# Side-chain substitutions in a minibinder against an HPt domain-containing protein

The target is an HPt domain-containing protein from Eubacteriales.

Target sequence: MDREQMEKLAAAGINAVDAMERFMGSDALYKKYMEMFVQDRTYFDLCRAVSTGDWRQAQDASHTLKGICGNLSMTVLYKLFSSQVTLLREGRSDEAAALMPQIDDAYAKAVQAAVQMRTW

Starting minibinder sequence: NKRKVKKFKKQLRELLKAAKRGFTGKQGALIVAHIRRFIKVALKSDNAEFLEVMLIYLTNIAEEPAEVRRAQ

In silico complex, binder last:
Amino acid sequence: MDREQMEKLAAAGINAVDAMERFMGSDALYKKYMEMFVQDRTYFDLCRAVSTGDWRQAQDASHTLKGICGNLSMTVLYKLFSSQVTLLREGRSDEAAALMPQIDDAYAKAVQAAVQMRTW
Amino acid sequence: NKRKVKKFKKQLRELLKAAKRGFTGKQGALIVAHIRRFIKVALKSDNAEFLEVMLIYLTNIAEEPAEVRRAQ
Repeated sequence: MDREQMEKLAAAGINAVDAMERFMGSDALYKKYMEMFVQDRTYFDLCRAVSTGDWRQAQDASHTLKGICGNLSMTVLYKLFSSQVTLLREGRSDEAAALMPQIDDAYAKAVQAAVQMRTW
Repeated sequence: NKRKVKKFKKQLRELLKAAKRGFTGKQGALIVAHIRRFIKVALKSDNAEFLEVMLIYLTNIAEEPAEVRRAQ
């Protein structure tokens, strides 16, 4: 992975150094997992749950997304989902929902980076 | 390809218009807000492949249960 590619990941909230450590220096393995991220449907479950006030499902989806983002070194999303999971566990559902603007923006940027990687 | 980018951006804008018509009330406004945020990021891009992925994502977000759409 070259410097320009690492800078594009950083701009999307992704720690490329941490990612390479997790994936044993394998760009190919990281790309495969990033493609699985693009295909994952859990984010749609989160958006639906928040929109309908299904806070149990929102907690489950947010916790799953926290794990996925942590494994892929998506540090911006990981921190947001970590906060959201904590708020949902504490019954602070309005505050958890208030994170969705930041989460939506960060998630779209992470998807953009994952799609760009298809050509790397 | 500039033609694909223009086509996908037009489809994204039409999807937002359709969502505003189909999702009303408090819950509908929340769904429209999610769609609008994704479109804001998408419209800044000239990557046709990314724009196509965003069309898929927004279609999936807009596929709320039928009872949500009718509860408006």

All structures and binding effects described here are computed predictions, not experimental measurements.

## 1. A33→G

Applied to the starting binder, A33→G is predicted to be highly beneficial for binding. The alanine, in helix 2, has no stable contact with the target, and glycine only grazes target D104, so the contacts do not explain the gain. This mutant becomes the template, the best design so far, on which further substitutions are made and judged.

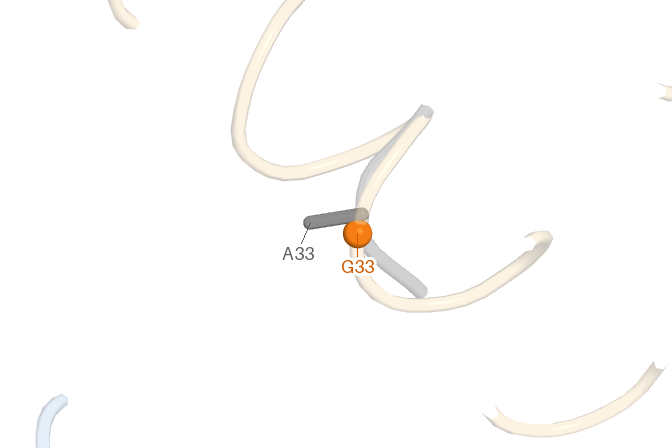
A33→G, with no target residue near enough to draw; close-ups show the old side chain in gray, the new one in orange and target residues in blue. Each close-up shows one of several predicted models, with close polar atoms joined by dashes; the text counts only contacts that most of the models share.

## 2. F38→N

The F38→N mutant's engagement with the target likely fades sharply. In the template, this helix 2 phenylalanine lies against target Y43, D104, Y107 and A108, whereas the mutant cannot be placed reliably. With the rest of the binder unchanged, a small amide presumably fails to make up for the ring's lost packing. The template is retained.

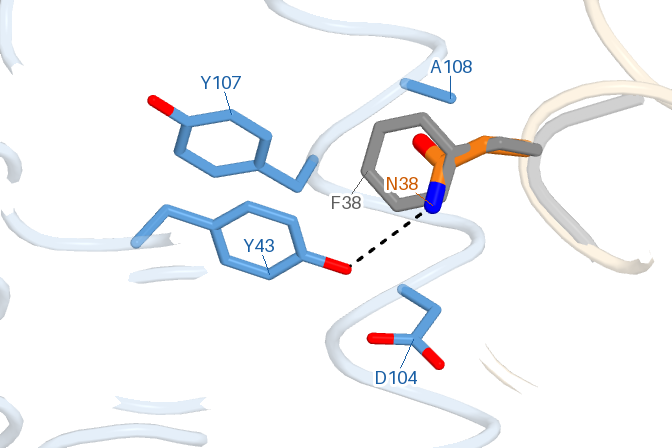
F38→N with target Y43, D104, Y107 and A108.

## 3. E49→V

The E49→V mutant's predicted affinity sinks far below the template's. The glutamate, in helix 3, lightly touches target V115 and R118, while valine rests on V115 alone. Removing a negative charge near the arginine may cost more than the nonpolar contact returns. Glutamate stays.

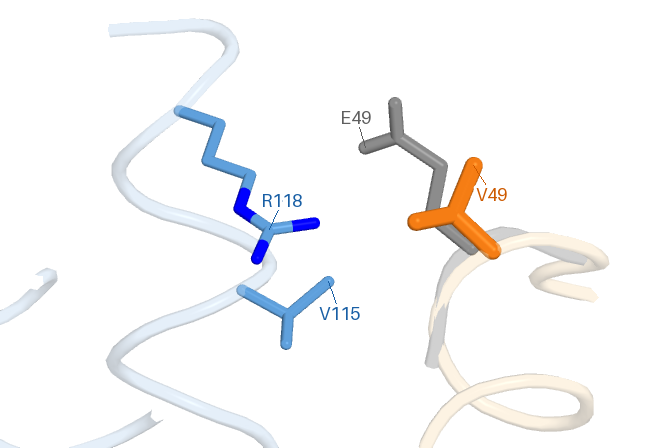
E49→V beside target V115 and R118.

## 4. F38→W, E49→L and E64→Q

Together, F38→W, E49→L and E64→Q appear to impair modelled binding severely. In the template, binder F38 covers the patch around target Y43 and A108, binder E49 lies near target R118, and binder E64 forms a salt bridge with target R41. No dependable bound structure emerges for the mutant. The bulk of tryptophan and the loss of negative charge are both plausible causes, but they cannot be separated here. None of the substitutions is kept.

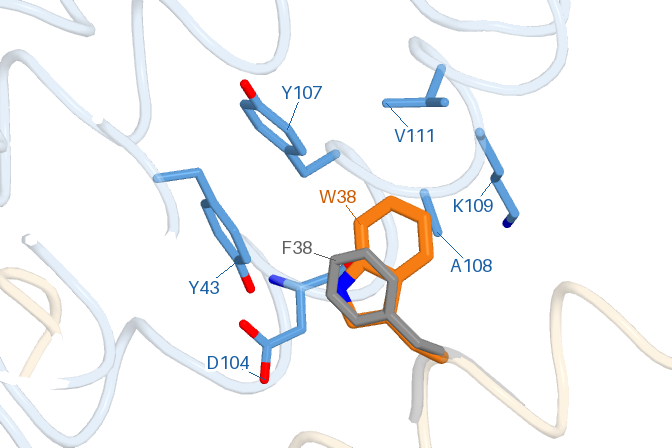
F38→W, with the mutant laid onto the template's pose, among target Y43, D104, Y107, A108, K109 and V111.

## 5. H34→Y

Compared with the template, H34→Y is computed to bind far worse. The histidine, in helix 2, contacts target C47, M100 and D104 and forms a hydrogen bond with the aspartate. Tyrosine still meets C47 and D104 but loses both M100 and the hydrogen bond, probably because its longer side chain puts the polar group out of register. Histidine is retained.

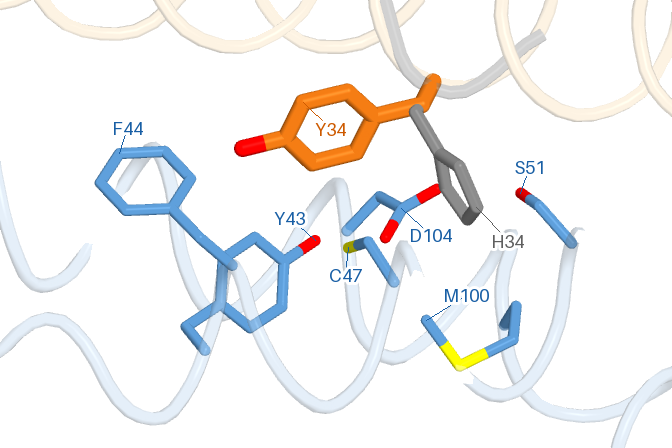
H34→Y with target Y43, F44, C47, S51, M100 and D104.

## 6. F50→Y

In this binder, F50→Y is predicted to be strongly detrimental to binding. The helix 3 phenylalanine sits on target V111, Q112 and V115, and with tyrosine the binder's placement becomes uncertain. The only addition is a hydroxyl at the ring's tip, which may be hard to fit or solvate against this largely nonpolar patch. The template is unchanged.

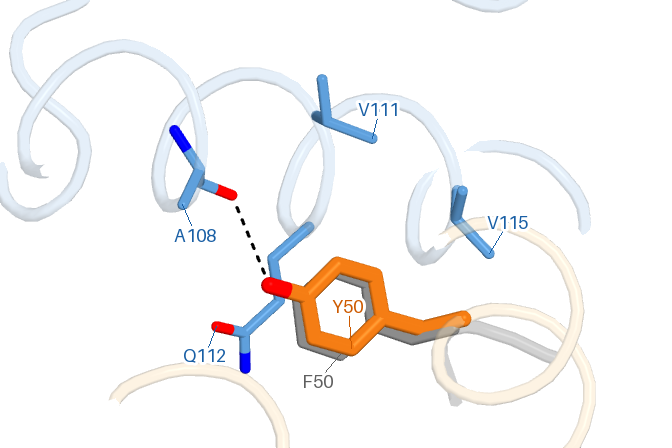
F50→Y facing target A108, V111, Q112 and V115.

## 7. F38→L

With F38→L, engagement with the target is expected to intensify. Leucine keeps the contacts with target Y43 and A108 but gives up D104 and Y107, and binder M54 loses its packing against target V111. Since the prediction improves despite these losses, fit may matter more here than the area covered. The mutant becomes the template.

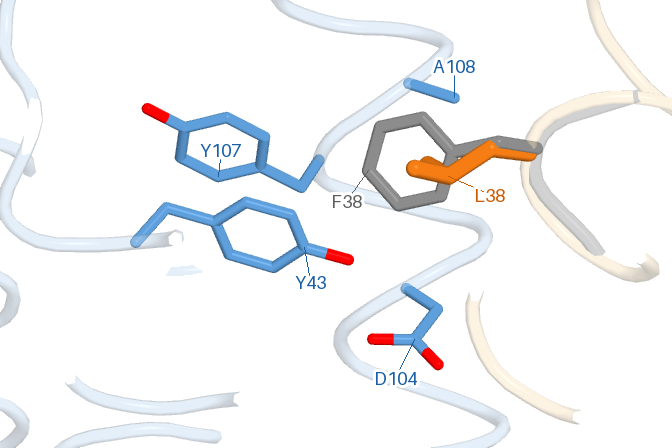
F38→L with target Y43, D104, Y107 and A108.

## 8. I61→F

The I61→F mutant's modelled affinity rises above the template's. Isoleucine, in helix 3, reaches only target F44, whereas phenylalanine also reaches C47 and R48. A broad aromatic face plausibly suits this surface, which offers a ring, a sulfur and an arginine's long side chain. Elsewhere, binder L38 gains contact with target D104, while binder Y57 and N60 lose target Y107 and F44, respectively. F61 is carried forward.

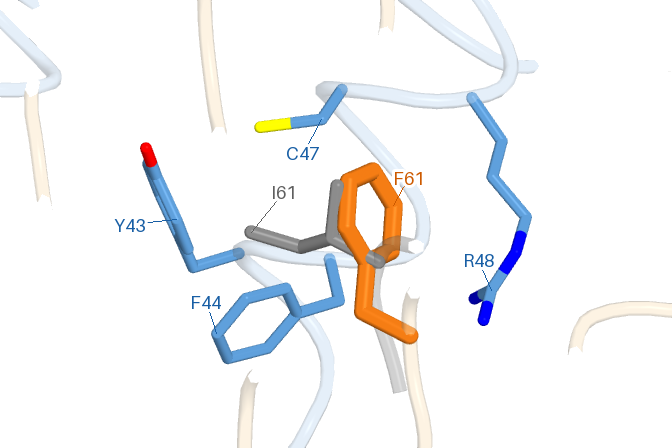
I61→F against target Y43, F44, C47 and R48.

## 9. F61→H

F61→H appears to impair predicted binding. Histidine holds on to target F44 but lets go of C47 and R48, although binder Y57 regains target Y107. The smaller, more polar ring seems to cover this patch less well, and phenylalanine remains.

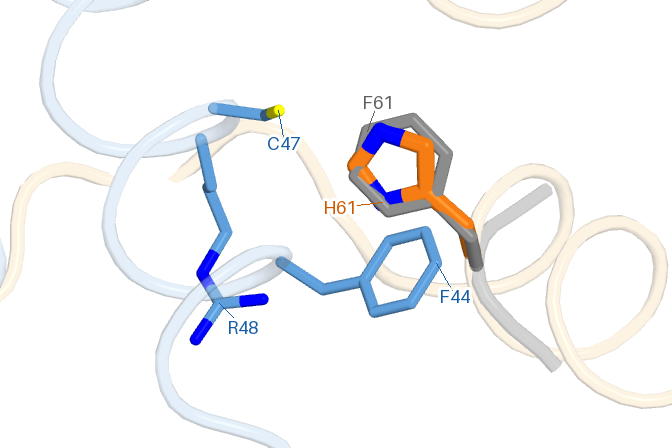
F61→H with target F44, C47 and R48.

## 10. I31→V

Set against the template, I31→V is computed to bind about equally well. The helix 2 isoleucine rests on target S51, while the shorter valine merely brushes R48 and S51. Binder H34 and L38 also lose packing against target D104 and A108, respectively. Close contact from position 31 seems dispensable, but without a gain the template stands.

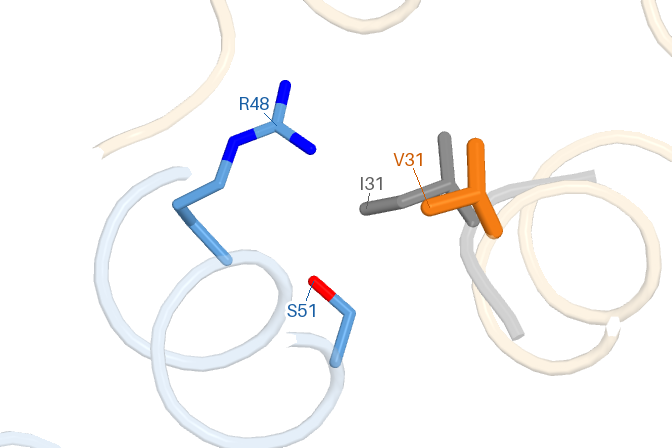
I31→V near target R48 and S51.

## 11. F61→Y

Applied to the template, F61→Y is predicted to be roughly neutral for binding. Tyrosine meets target F44, C47 and R48 just as phenylalanine does, though binder I31 loses target S51. The shared six-membered ring probably supplies the packing, with room to spare for a hydroxyl. The template keeps phenylalanine.

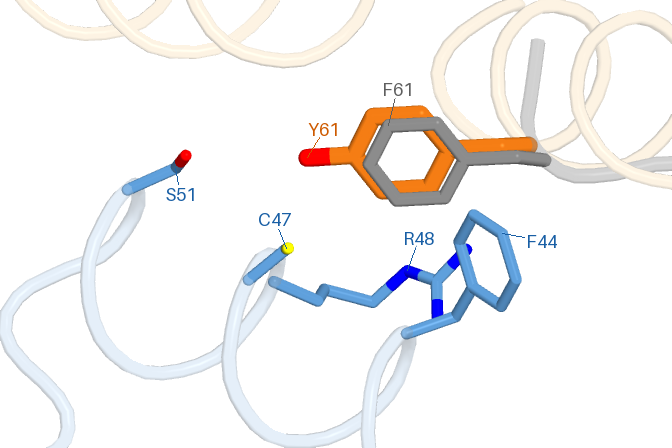
F61→Y with target F44, C47, R48 and S51.

## 12. F61→E

The F61→E mutant's engagement with the target is expected to fade. Glutamate still touches target F44 and forms salt bridges with R41 and R48, but the ring's packing against C47 and R48 is gone. Ion pairs at a protein surface compete with water, and here they apparently return less than aromatic packing does. The substitution is set aside.

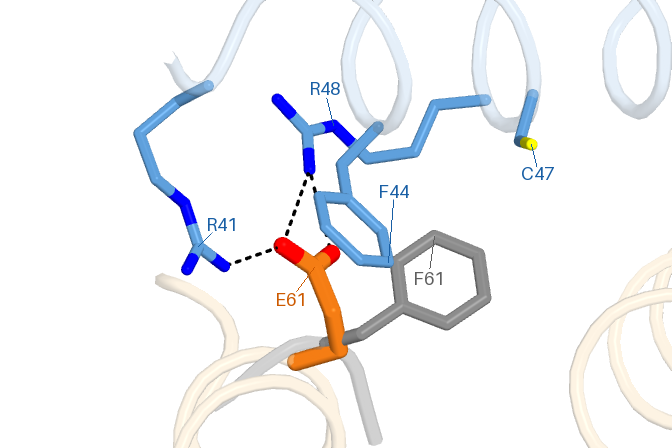
F61→E among target R41, F44, C47 and R48.

## 13. R37→V

The R37→V mutant's predicted affinity stays about level with the template's. The helix 2 arginine lies along target P101 and D104, forming a salt bridge with the latter, whereas valine contacts D104 and D105. Either the bridge contributes little or the new packing offsets its loss. Arginine remains in the template.

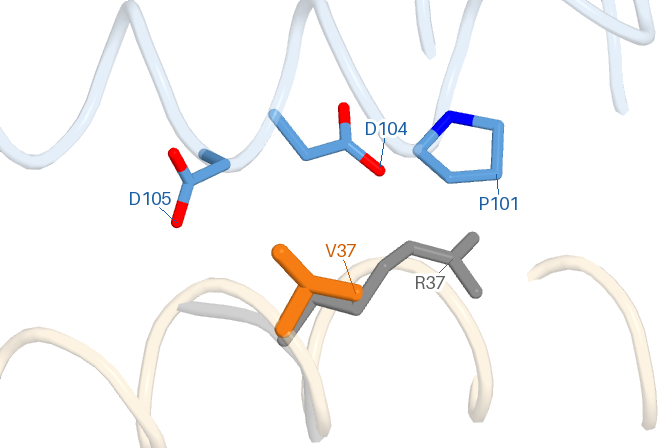
R37→V beside target P101, D104 and D105.

## 14. N47→T, Y57→D and F61→E

In combination, N47→T, Y57→D and F61→E appear to weaken modelled binding greatly. In the template, the binder's loop residue N47 grazes target V115 and Q116. Binder Y57 hydrogen-bonds to the backbone of target V38 and leans on target R41 and F44, and binder F61 covers target F44, C47 and R48.

The mutant has no trustworthy bound arrangement. F61→E is unfavorable alone, and the larger drop suggests a further cost from one or both of its companions. All are discarded.

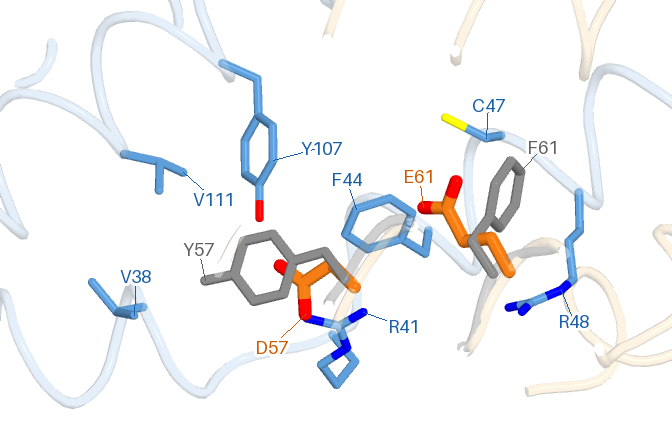
Y57→D and F61→E, with the mutant laid onto the template's pose, among target V38, R41, F44, C47, R48, Y107 and V111.

## 15. L30→H, M54→Q and F61→A

Relative to the template, the mutant carrying L30→H, M54→Q and F61→A is computed to bind far worse. Histidine at position 30 adds target V50 and M100 to leucine's contact with S51. Glutamine at 54, like methionine, only skims target A108 and V111. Alanine at 61 keeps target F44 but loses C47 and R48, and binder L38 loses target A108. Removal of the ring is a plausible cause, though this mutant does not isolate it. The template is retained.

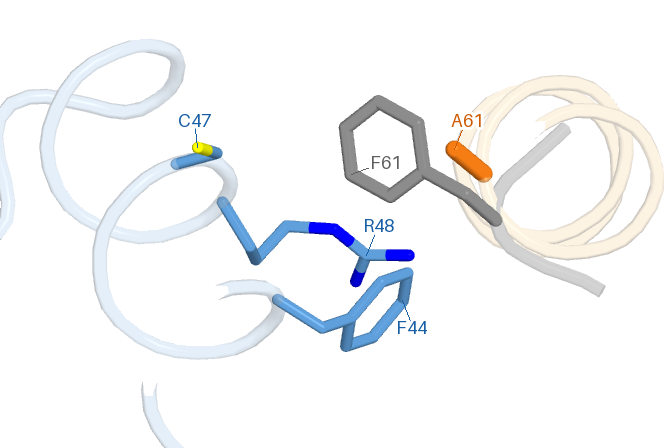
F61→A with target F44, C47 and R48.

## 16. L58→V

In this binder, L58→V is predicted to be essentially neutral for binding. The helix 3 leucine makes glancing contact with target F44, and valine makes no lasting contact. Binder M54, Y57 and N60 gain target A108, Y107 and F44, respectively, while binder L38 loses target D104 and binder F61 loses target R48. These shifts may cancel out. Leucine stays.

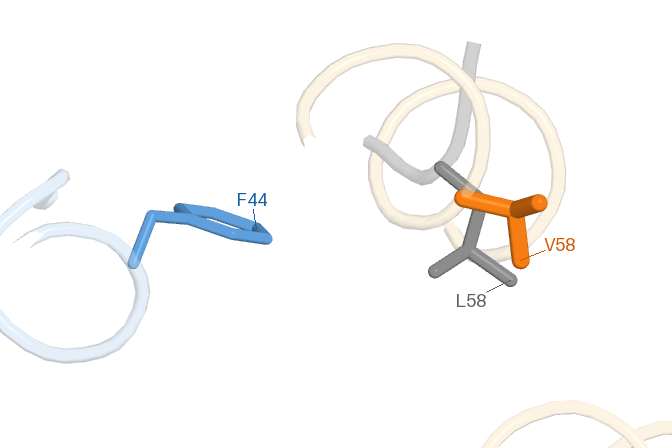
L58→V near target F44.

## 17. E64→D

With E64→D, predicted engagement with the target remains about steady. The helix 3 glutamate forms a salt bridge with target R48, whereas the shorter aspartate keeps the charge without any persistent contact. This particular pairing seems to matter little, although nearby negative charge could still help. The template is unchanged.

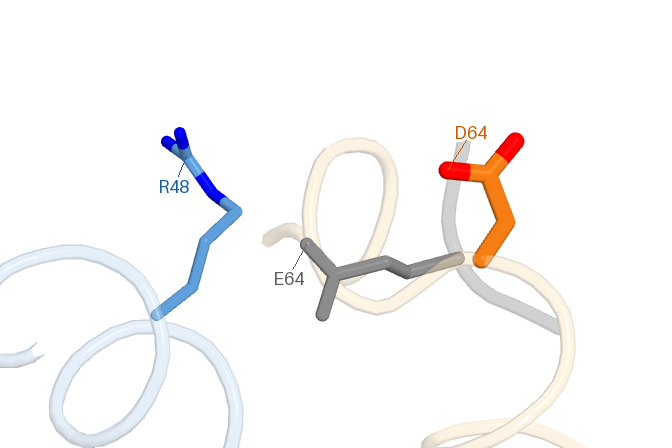
E64→D near target R48.

## 18. L38→N, Y57→K and P65→M

With L38→N, Y57→K and P65→M, computed affinity rises above the template's. Asparagine trades leucine's packing against target Y43, F44, D104 and A108 for a hydrogen bond to Y43. Lysine preserves tyrosine's hydrogen bond to the target V38 backbone and its contact with F44. It leaves target R41, but lies against V38 and adds a hydrogen bond to Y107. Methionine reaches target R48, where proline has no stable contact.

Elsewhere, binder M54 and L58 settle against target V111 and F44, respectively. Binder I31 loses target S51, binder F61 loses target R48, and binder E64 approaches the like charge of target D45.

No single substitution can take the credit. Asparagine at position 38 fares badly in mutant 2, so its effect may depend on its neighbors, or the other changes may outweigh its cost. All three substitutions enter the template.

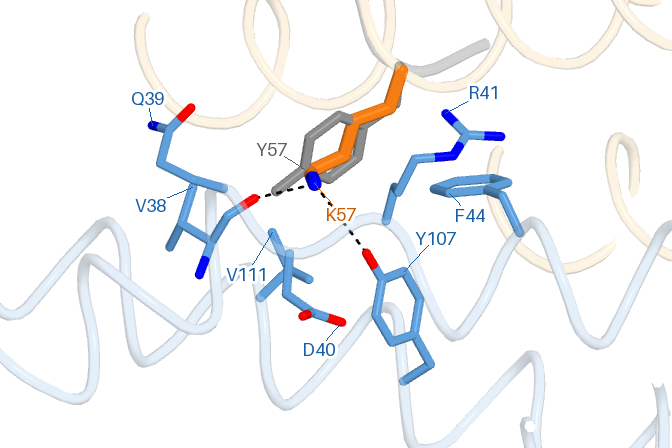
Y57→K with target V38, Q39, D40, R41, F44, Y107 and V111.

## 19. F50→H

F50→H appears to have little effect on predicted binding. Histidine keeps target Q112 and V115 but loses V111, and binder V41 loses target D105. Taken with the tyrosine of mutant 6, this suggests that the site tolerates polarity better than added length, although the two templates differ. Phenylalanine is retained.

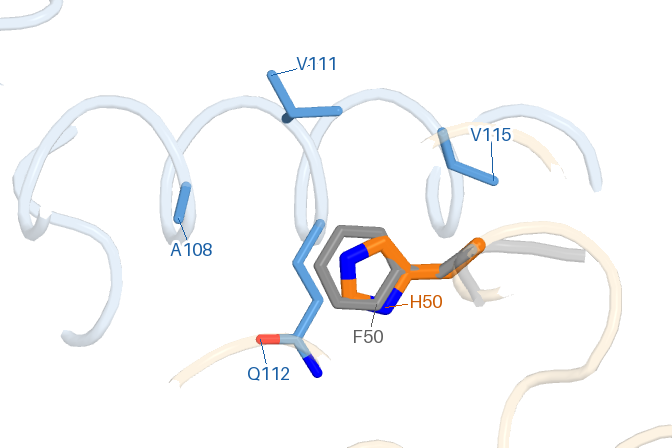
F50→H facing target A108, V111, Q112 and V115.

## The resulting design

The best design overall is mutant 18, which is predicted to bind far better than the starting binder and has a confidently modelled interface. It differs from the start by A33→G, F38→N, Y57→K, I61→F and P65→M.

Final sequence: NKRKVKKFKKQLRELLKAAKRGFTGKQGALIVGHIRRNIKVALKSDNAEFLEVMLIKLTNFAEEMAEVRRAQ

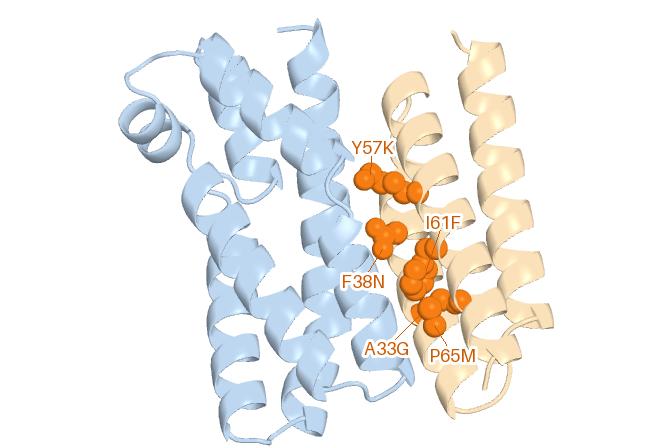
The whole final complex, with the target in pale blue, the binder in pale orange and the side chains that differ from the start as orange spheres.

## What the target wants from a binder

The predictions favor closely fitted rings and well-placed polar groups along binder helices 2 and 3. Position 61 does best with phenylalanine or tyrosine over target F44 and C47. Position 50 takes phenylalanine or histidine against target Q112 and V115. Histidine is favored at 34, where it hydrogen-bonds to target D104, and glutamate at 49, near target R118. Glycine is strongly preferred to alanine at 33, for reasons the contacts do not reveal.

At binder position 38, leucine outperforms phenylalanine beside target Y43. Asparagine there is favored only as part of a set with lysine at 57, which hydrogen-bonds to target V38 and Y107, and methionine at 65, which lies on target R48. Binder positions 31, 37, 58 and 64 each tolerate the shorter side chain tried.

The predictions argue against tyrosine at binder positions 34 and 50, valine at 49, a lone F38→N, and histidine or glutamate at 61, where even new salt bridges do not make up for the phenyl ring.